Designing a minibinder against an OmpH family protein from Limnobacter

The target, an OmpH family outer membrane protein: MKSVKHLMLAATLSLATMMPAMSEAQAAKIGFVNTERILRDSKFAVESQKKLERDFSKRQKELEDMAGRVKAEATKLDKDSITLPEAEKVKRQRDLAEMDRDFQRKRREFEEDLAQRKNQVVGELIERANRIIRQIAEKDGYDIIFQEAVYANKRIDITDQVLTSLDGGK

The starting binder, 77 residues long: MSRRERRRRRRRRRLLVRELVVELKALIKRAAEDGDGDESADRIAFAETALESLLRGEADDASLQFIRFYARRLKKE

Backbone model:
């Protein structure tokens, strides 16, 4: 009778003891960052976009002016072609083709300069954001921070914290 | 890069091209309707060359970035 009581009592205590320990198991601390918001809304991104617009305003107008000249010459040549001597028509067609090639070259240069500048800005911003994200993870004990999710609860979203540190941290 | 990622990139690119075509057509129409003050024959000429590049499928990624940038600036004006 003592052996059965002690076995039942020991089994009951083991089960009760294990239940609190199981409920205290540590869960991973998960974070989320919306990288698109950082790339769009950070002070560095906004100011870089404004600088791009200022730096390219004159080149944009130059491209418009060149396109206008090419279009105007093409239209004029089309109208004049019925009355022009063939040698003059050929010369003006060559001159028009050269104007168009120059326009296309300048347009390509602008396109590539813009893309290069954007890539440089994005690269610098990502590097800065990653440093801040690592600092937050170390300080606040995050085990993982996702940058892509179908859904992330606001509770785990650190995007505003990252933006605040980016914009204020120098 | 996986085949699914390449398909997603092509789809996003097609959607972007379609959006830019609509925006450029709208810009050209507004410039033509507003007359000489808002008109810049130069602006219409350039927007038309950009539109033709999109319709022919000749725009590369740098061209798409530029046309998007240009369209955004025109909306602000």
């Amino acid at each position: 009778m003592k052996s059965v009581k002690h076995l039942m009592l020991a089994a009951t205590l083991s089960l009760a003891t294990m239940m609190p320990a199981m409920s205290e198991a540590q869960a991973a601390k998960i974070g989320f960052v919306n990288t698109e918001r950082i790339l769009r809304d950070s002070k560095f991104a906004v100011e870089s976009q404004k600088k791009l617009e200022r730096d390219f305003s004159k080149r944009q107008k130059e491209l418009e002016d060149m396109a206008g000249r090419v279009k105007a010459e093409a239209t004029k040549l089309d109208k004049d072609s019925i009355t022009l001597p063939e040698a003059e028509k050929v010369k003006r067609q060559r001159d028009l083709a050269e104007m168009d090639r120059d326009f296309q070259r300048k347009r390509r240069e602008f396109e590539e300069d813009l893309a290069q500048r954007k890539n440089q800005v994005v690269g610098e911003l990502i590097e800065r954001a990653n440093r801040i994200i690592r600092q937050i993870a170390e300080k606040d004990g995050y085990d993982i921070i996702f940058q892509e999710a179908v859904y992330a609860n606001k509770r785990i979203d650190i995007t505003d914290q990252v933006l605040t540190s980016l914009d204020g941290g120098k | 890069m996986s085949r699914r990622e390449r398909r997603r990139r092509r789809r996003r690119r097609r959607l972007l091209v379609r959006e830019l075509v609509v925006e450029l057509k709208a810009l050209i129409k507004r410039a033509a309707e507003d007359g000489d003050g808002d008109e810049s024959a130069d602006r219409i000429a350039f927007a038309e060359t950009a539109l033709e590049s999109l319709l022919r499928g000749e725009a590369d990624d740098a061209s798409l970035q530029f046309i998007r940038f240009y369209a955004r600036r025109l909306k602000k004006e």

The target's site is helical. It combines nonpolar residues, including L52, F56, L63, A67, F103, F110 and L114, with charged ones such as E53, E64, K71, R107, E111 and K118. The binder faces it with its second and third helices. Every structure and binding outcome here is computed, and none is measured. Each step mutates the incumbent, the best design so far, and is compared with it.

Step 1. What would you expect E48Y, F69K and Y70R together to do to binding?

Result: Probably weaken it greatly, so the starting design stays. In the incumbent, E48 forms a salt bridge with target K71, F69 lies against target L52, E53, F56 and L114, and Y70 hydrogen-bonds to target E64. The variant has no reliable pose. Placing lysine on a largely nonpolar patch is a plausible cost, but the three effects cannot be separated.

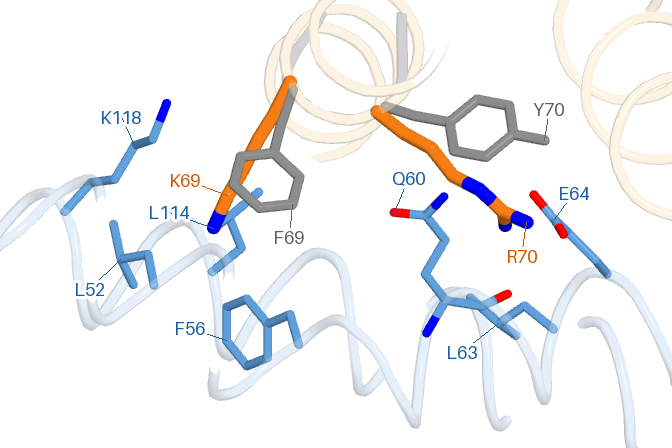
F69K and Y70R overlaid on the earlier pose near target L52, F56, E64 and L114, with old side chains gray, new ones orange and target residues blue. Dashes in these pictures mark polar contacts in a single prediction; the text counts only contacts that most of the models share.

Step 2. What happens to affinity when D42E, I67E and Y70L are introduced?

Result: Predicted affinity falls sharply, and the model cannot place the binder with confidence. D42E keeps a negative charge where the binder meets target E64 and D65. I67E adds a charge where isoleucine only grazes target R107, and Y70L removes the hydroxyl available to target E64. Any of these could contribute.

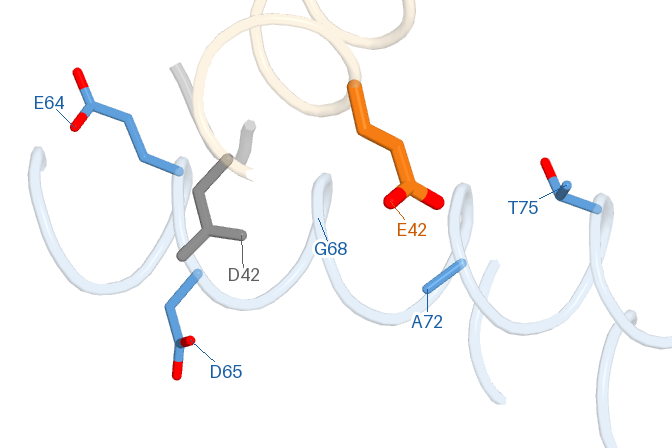
D42E overlaid on the earlier pose, near target E64, D65 and G68.

Step 3. Do A62F, Q65N and R73E add up to a gain in affinity?

Result: No, they greatly reduce predicted affinity, leaving no dependable pose. In the incumbent, A62 rests on target E111 and Q65 on target A115, while R73 hydrogen-bonds to target Q60 and the backbone of target E53. A glutamate near E53 may be repelled, and phenylalanine may crowd E111, though neither is tested alone.

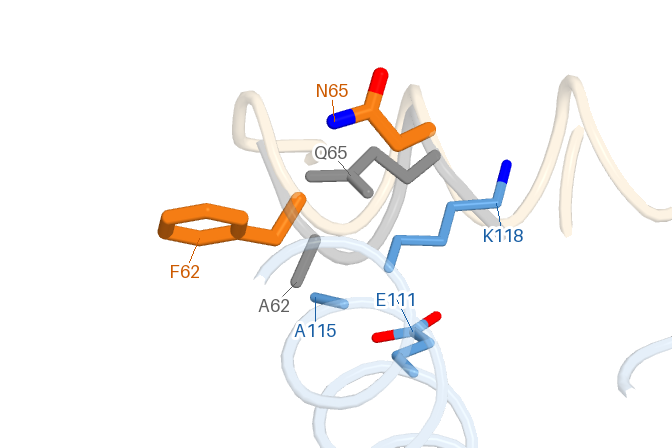
A62F and Q65N overlaid on the earlier pose, with target E111, A115 and K118.

Step 4. Does D42N undermine what the incumbent already does well?

Result: No, it builds on it, improving predicted binding, and D42N is carried forward. The aspartate, in the second helix, sits close to the like charge of target D65. Neutral asparagine hydrogen-bonds to that residue, stays against target E64 and also touches target G68. Relief of repulsion may help in this design, even though binder A62, Q65 and R73 each give up a contact.

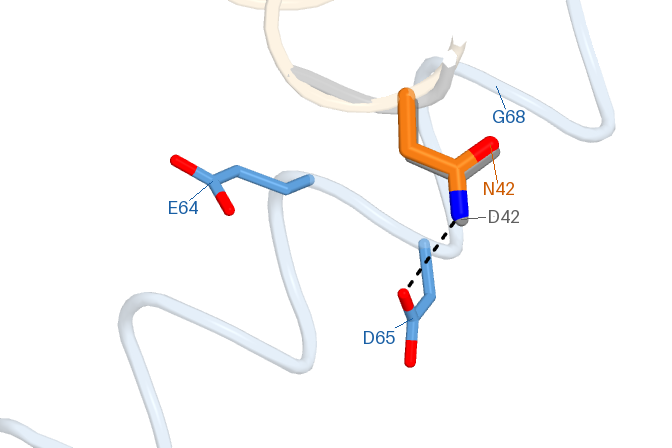
D42N beside target E64, D65 and G68.

Step 5. What effect, if any, would you expect from A31D?

Result: Probably none, and the incumbent stays. Position 31 is in the binder's first helix, where neither alanine nor aspartate makes steady contact with the target. A few contacts shift elsewhere, including loss of the salt bridge from binder R43 to target E64, with little net consequence.

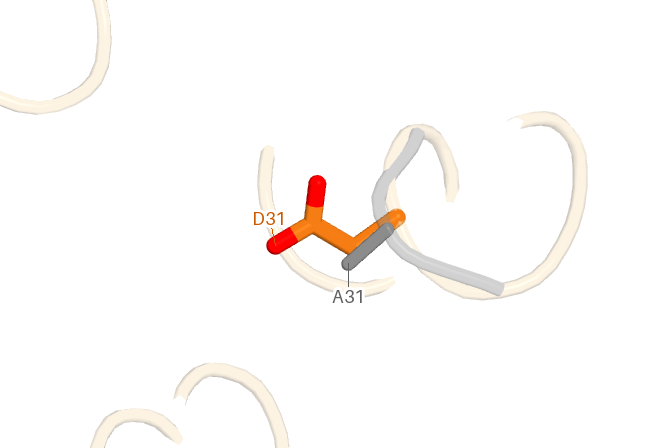
A31D, with no target residue near enough to be drawn.

Step 6. How does affinity respond to A45W, S53D and L74R?

Result: Predicted affinity drops steeply. Where A45 fits against target A67 and K71, tryptophan meets target G68, K71 and A72. Binder D53 replaces a hydrogen bond to target R107 with a salt bridge, and binder R74 forms another with target E64. However, the bridges from binder R43 to target E64 and binder E48 to target K71 disappear, as does the packing of N42 on target D65. The bulky tryptophan may disturb the helix's fit, but its effect is not isolated.

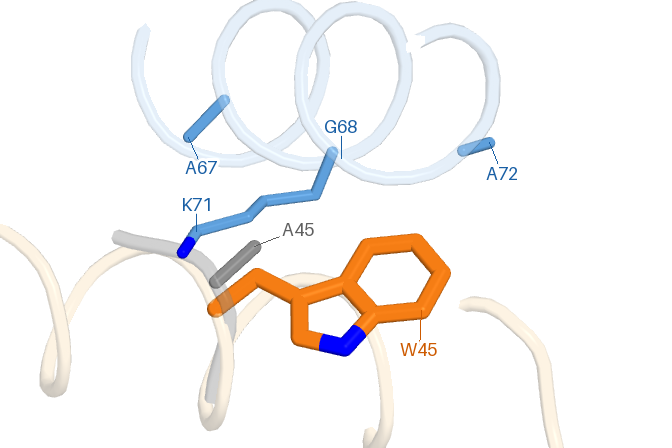
A45W among target A67, G68, K71 and A72.

Step 7. Is the combination of F46L, T49A and Q65D a gain-of-affinity change?

Result: Yes, predicted affinity improves, and all three join N42 in the incumbent. Leucine keeps phenylalanine's contacts with target L63, E64, A67 and F103. A49 still touches target F103 and gains a backbone hydrogen bond to target R107. Binder D65 forms a salt bridge with target K118, which glutamine only brushes.

Elsewhere, binder A62 regains target E111, F69 reaches target F110 and R72 pairs with target E53, while a few other contacts lapse. Smaller side chains may let the second helix settle better, but the credit belongs to the set.

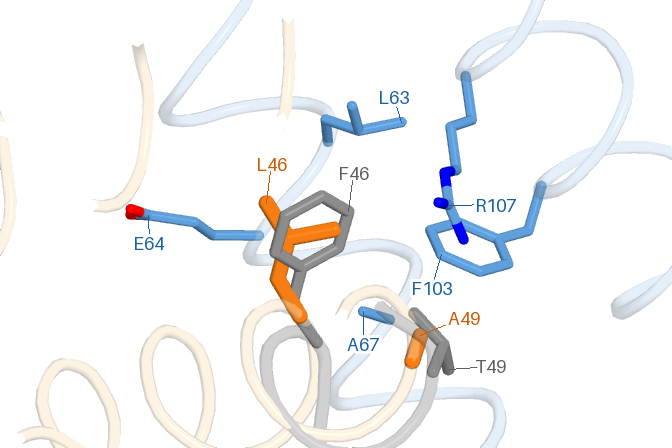
F46L and T49A with target L63, E64, A67, F103 and R107.

Step 8. Does D65L in the binder cost the incumbent anything?

Result: No, it keeps pace in predicted binding, and the incumbent retains D65. Leucine gives up the salt bridge to target K118 and leans on target A115 instead. Either the two contacts are worth about the same or neither matters much. The bridge therefore seems unlikely to be essential to the previous gain.

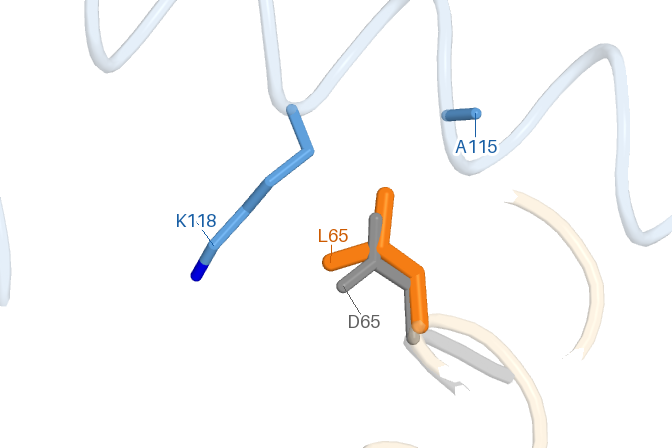
D65L next to target A115 and K118.

Step 9. What would you expect F66Y, F69N and R73K to do to binding strength?

Result: Probably weaken it severely, with no trustworthy pose remaining. The incumbent's F66 contacts target L63, F110 and E111, and its F69 contacts target L52, E53, F110 and L114. Both replacements bring polar groups to this mostly greasy surface, which is likely unfavorable. Lysine keeps the charge of R73 but may not reproduce its bonds to both target E53 and Q60.

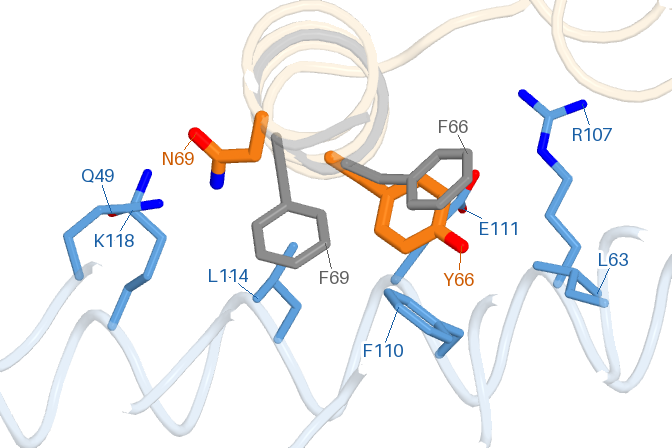
F66Y and F69N overlaid on the earlier pose, near target L63, F110, E111 and L114.

Step 10. What happens to affinity with R43I, F66H and R72P?

Result: Predicted affinity falls a long way, and the binder's placement becomes uncertain. In the incumbent, R43 lies against target E64, and R72 touches target Q49 and pairs with target E53. Histidine is more polar than the F66 it replaces, and proline tends to break helices. Either could be damaging, as could the loss of two positive charges near target glutamates.

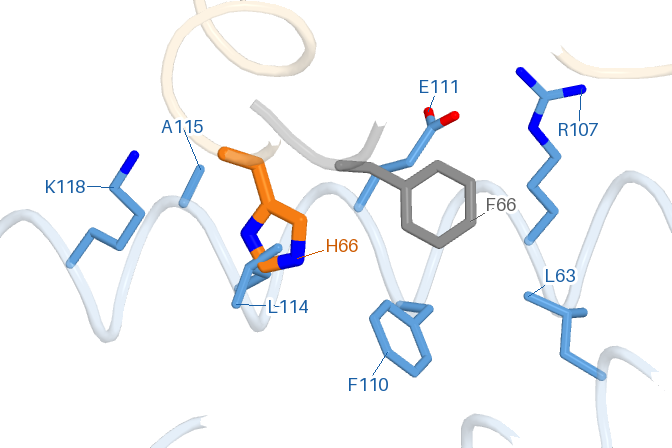
F66H overlaid on the earlier pose, near target L63, F110, E111 and L114.

Step 11. Is L46Q a gain-of-affinity substitution?

Result: No, it reduces predicted affinity by a wide margin. Glutamine keeps only target E64, losing leucine's contacts with target L63, A67 and F103. Binder A49 and S53 also lose their hydrogen bonds to target R107. Since phenylalanine and leucine both cover this patch and glutamine does not, position 46 appears to need a hydrophobic side chain.

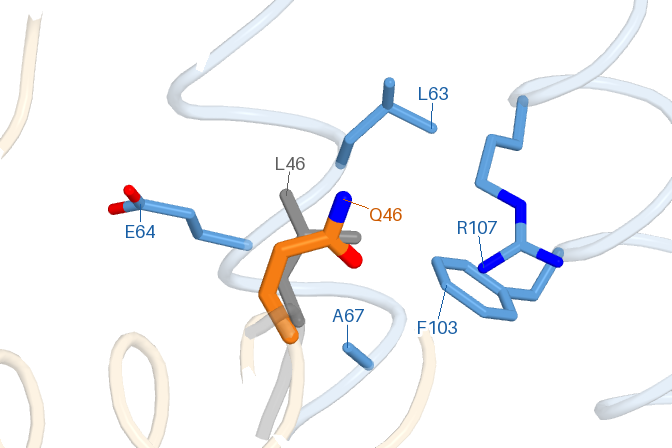
L46Q with target L63, E64, A67, F103 and R107.

Step 12. Do A49Q, D60W and S63Y undermine the incumbent's strengths?

Result: Yes, predicted binding is far poorer, and no confident pose emerges. In the incumbent, A49 sits against target F103, D60 in the loop pairs with target R108, and S63 hydrogen-bonds to target E111. All three replacements are larger, so crowding is a reasonable guess, without identifying a culprit.

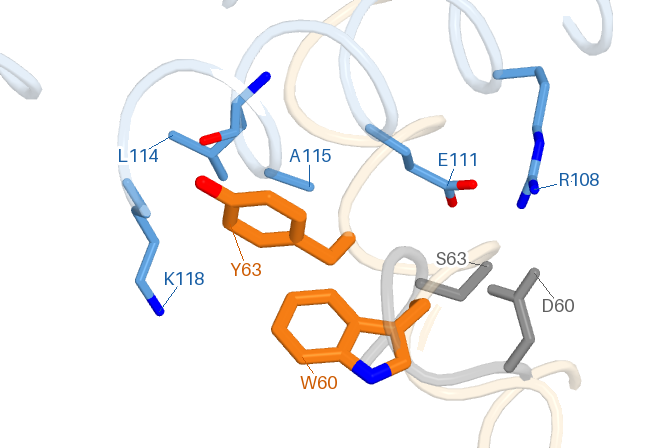
D60W and S63Y overlaid on the earlier pose, near target R108 and E111.

Step 13. What would you expect S63Q alone to do?

Result: Probably weaken binding greatly, again without a reliable pose. Serine, early in the third helix, hydrogen-bonds to target E111. Glutamine can also donate hydrogen bonds but is much longer, suggesting that this spot needs short reach as well as polarity. The same constraint could account for the previous step, with tyrosine here.

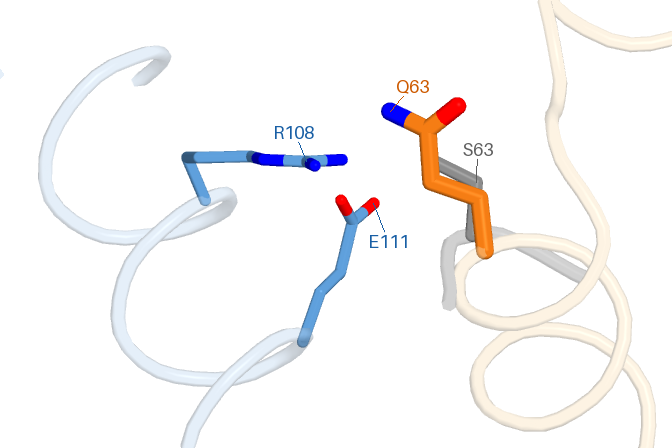
S63Q overlaid on the earlier pose, beside target R108 and E111.

Step 14. What happens to affinity when N42D is introduced?

Result: Predicted affinity holds steady, and N42 stays. Aspartate still touches target E64 but swaps the hydrogen bond to target D65 for a close approach of like charges. These contacts do not explain the tie. The advantage of asparagine in step 4 seems to depend on the rest of the interface.

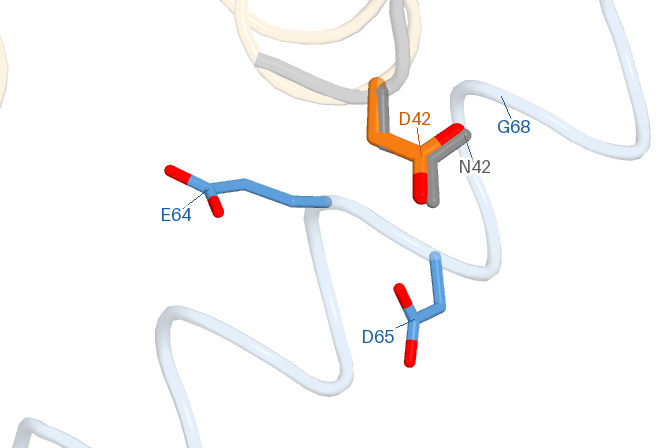
N42D beside target E64, D65 and G68.

Step 15. Is A50S a gain-of-affinity substitution?

Result: No, predicted affinity is about the same, and A50 stays. Both side chains, in the second helix, only skim target R107. Binder F66 gains contact with target L114 while binder S53 loses its hydrogen bond to target R107, with no clear net effect.

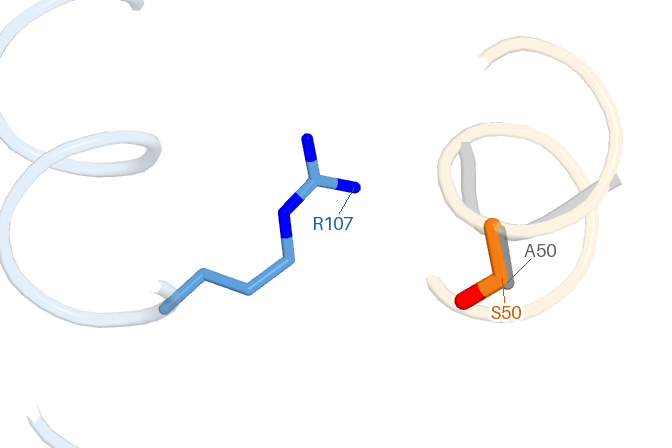
A50S near target R107.

The best design overall comes from step 7 and carries D42N, F46L, T49A and Q65D. It is predicted to bind far better than the starting design, with a confidently modelled interface.

Its sequence: MSRRERRRRRRRRRLLVRELVVELKALIKRAAEDGDGDESANRIALAEAALESLLRGEADDASLDFIRFYARRLKKE

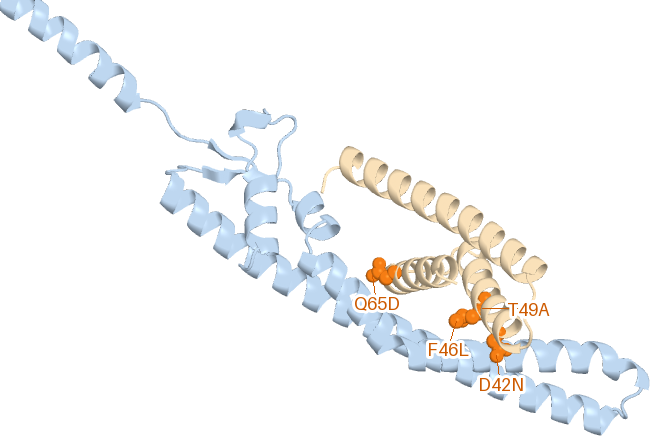
The whole final complex, with the target pale blue, the binder pale orange and the side chains that differ from the start as orange spheres.

The predictions favor a hydrophobic side chain at binder position 46, against target L63, A67 and F103, and a small hydrogen-bonding serine at position 63, facing target E111. Single mutations support both, and glutamine is best avoided at either. The predictions also favor keeping F66 and F69 over the patch formed by target L52, L63, F110 and L114, and small residues at binder positions 45, 49 and 62, though that evidence comes from combined mutations.

Around this core, the best model pairs binder E48 with target K71, D60 with target R108, Y70 with target E64, and R72, R73 and K76 with target E53. Binder positions 31, 42, 50 and 65 tolerate the single alternatives tried, with asparagine at 42 helping in one setting. The predictions argue against polar groups on the nonpolar patches, extra bulk at close contacts, and assuming that a new salt bridge means tighter binding.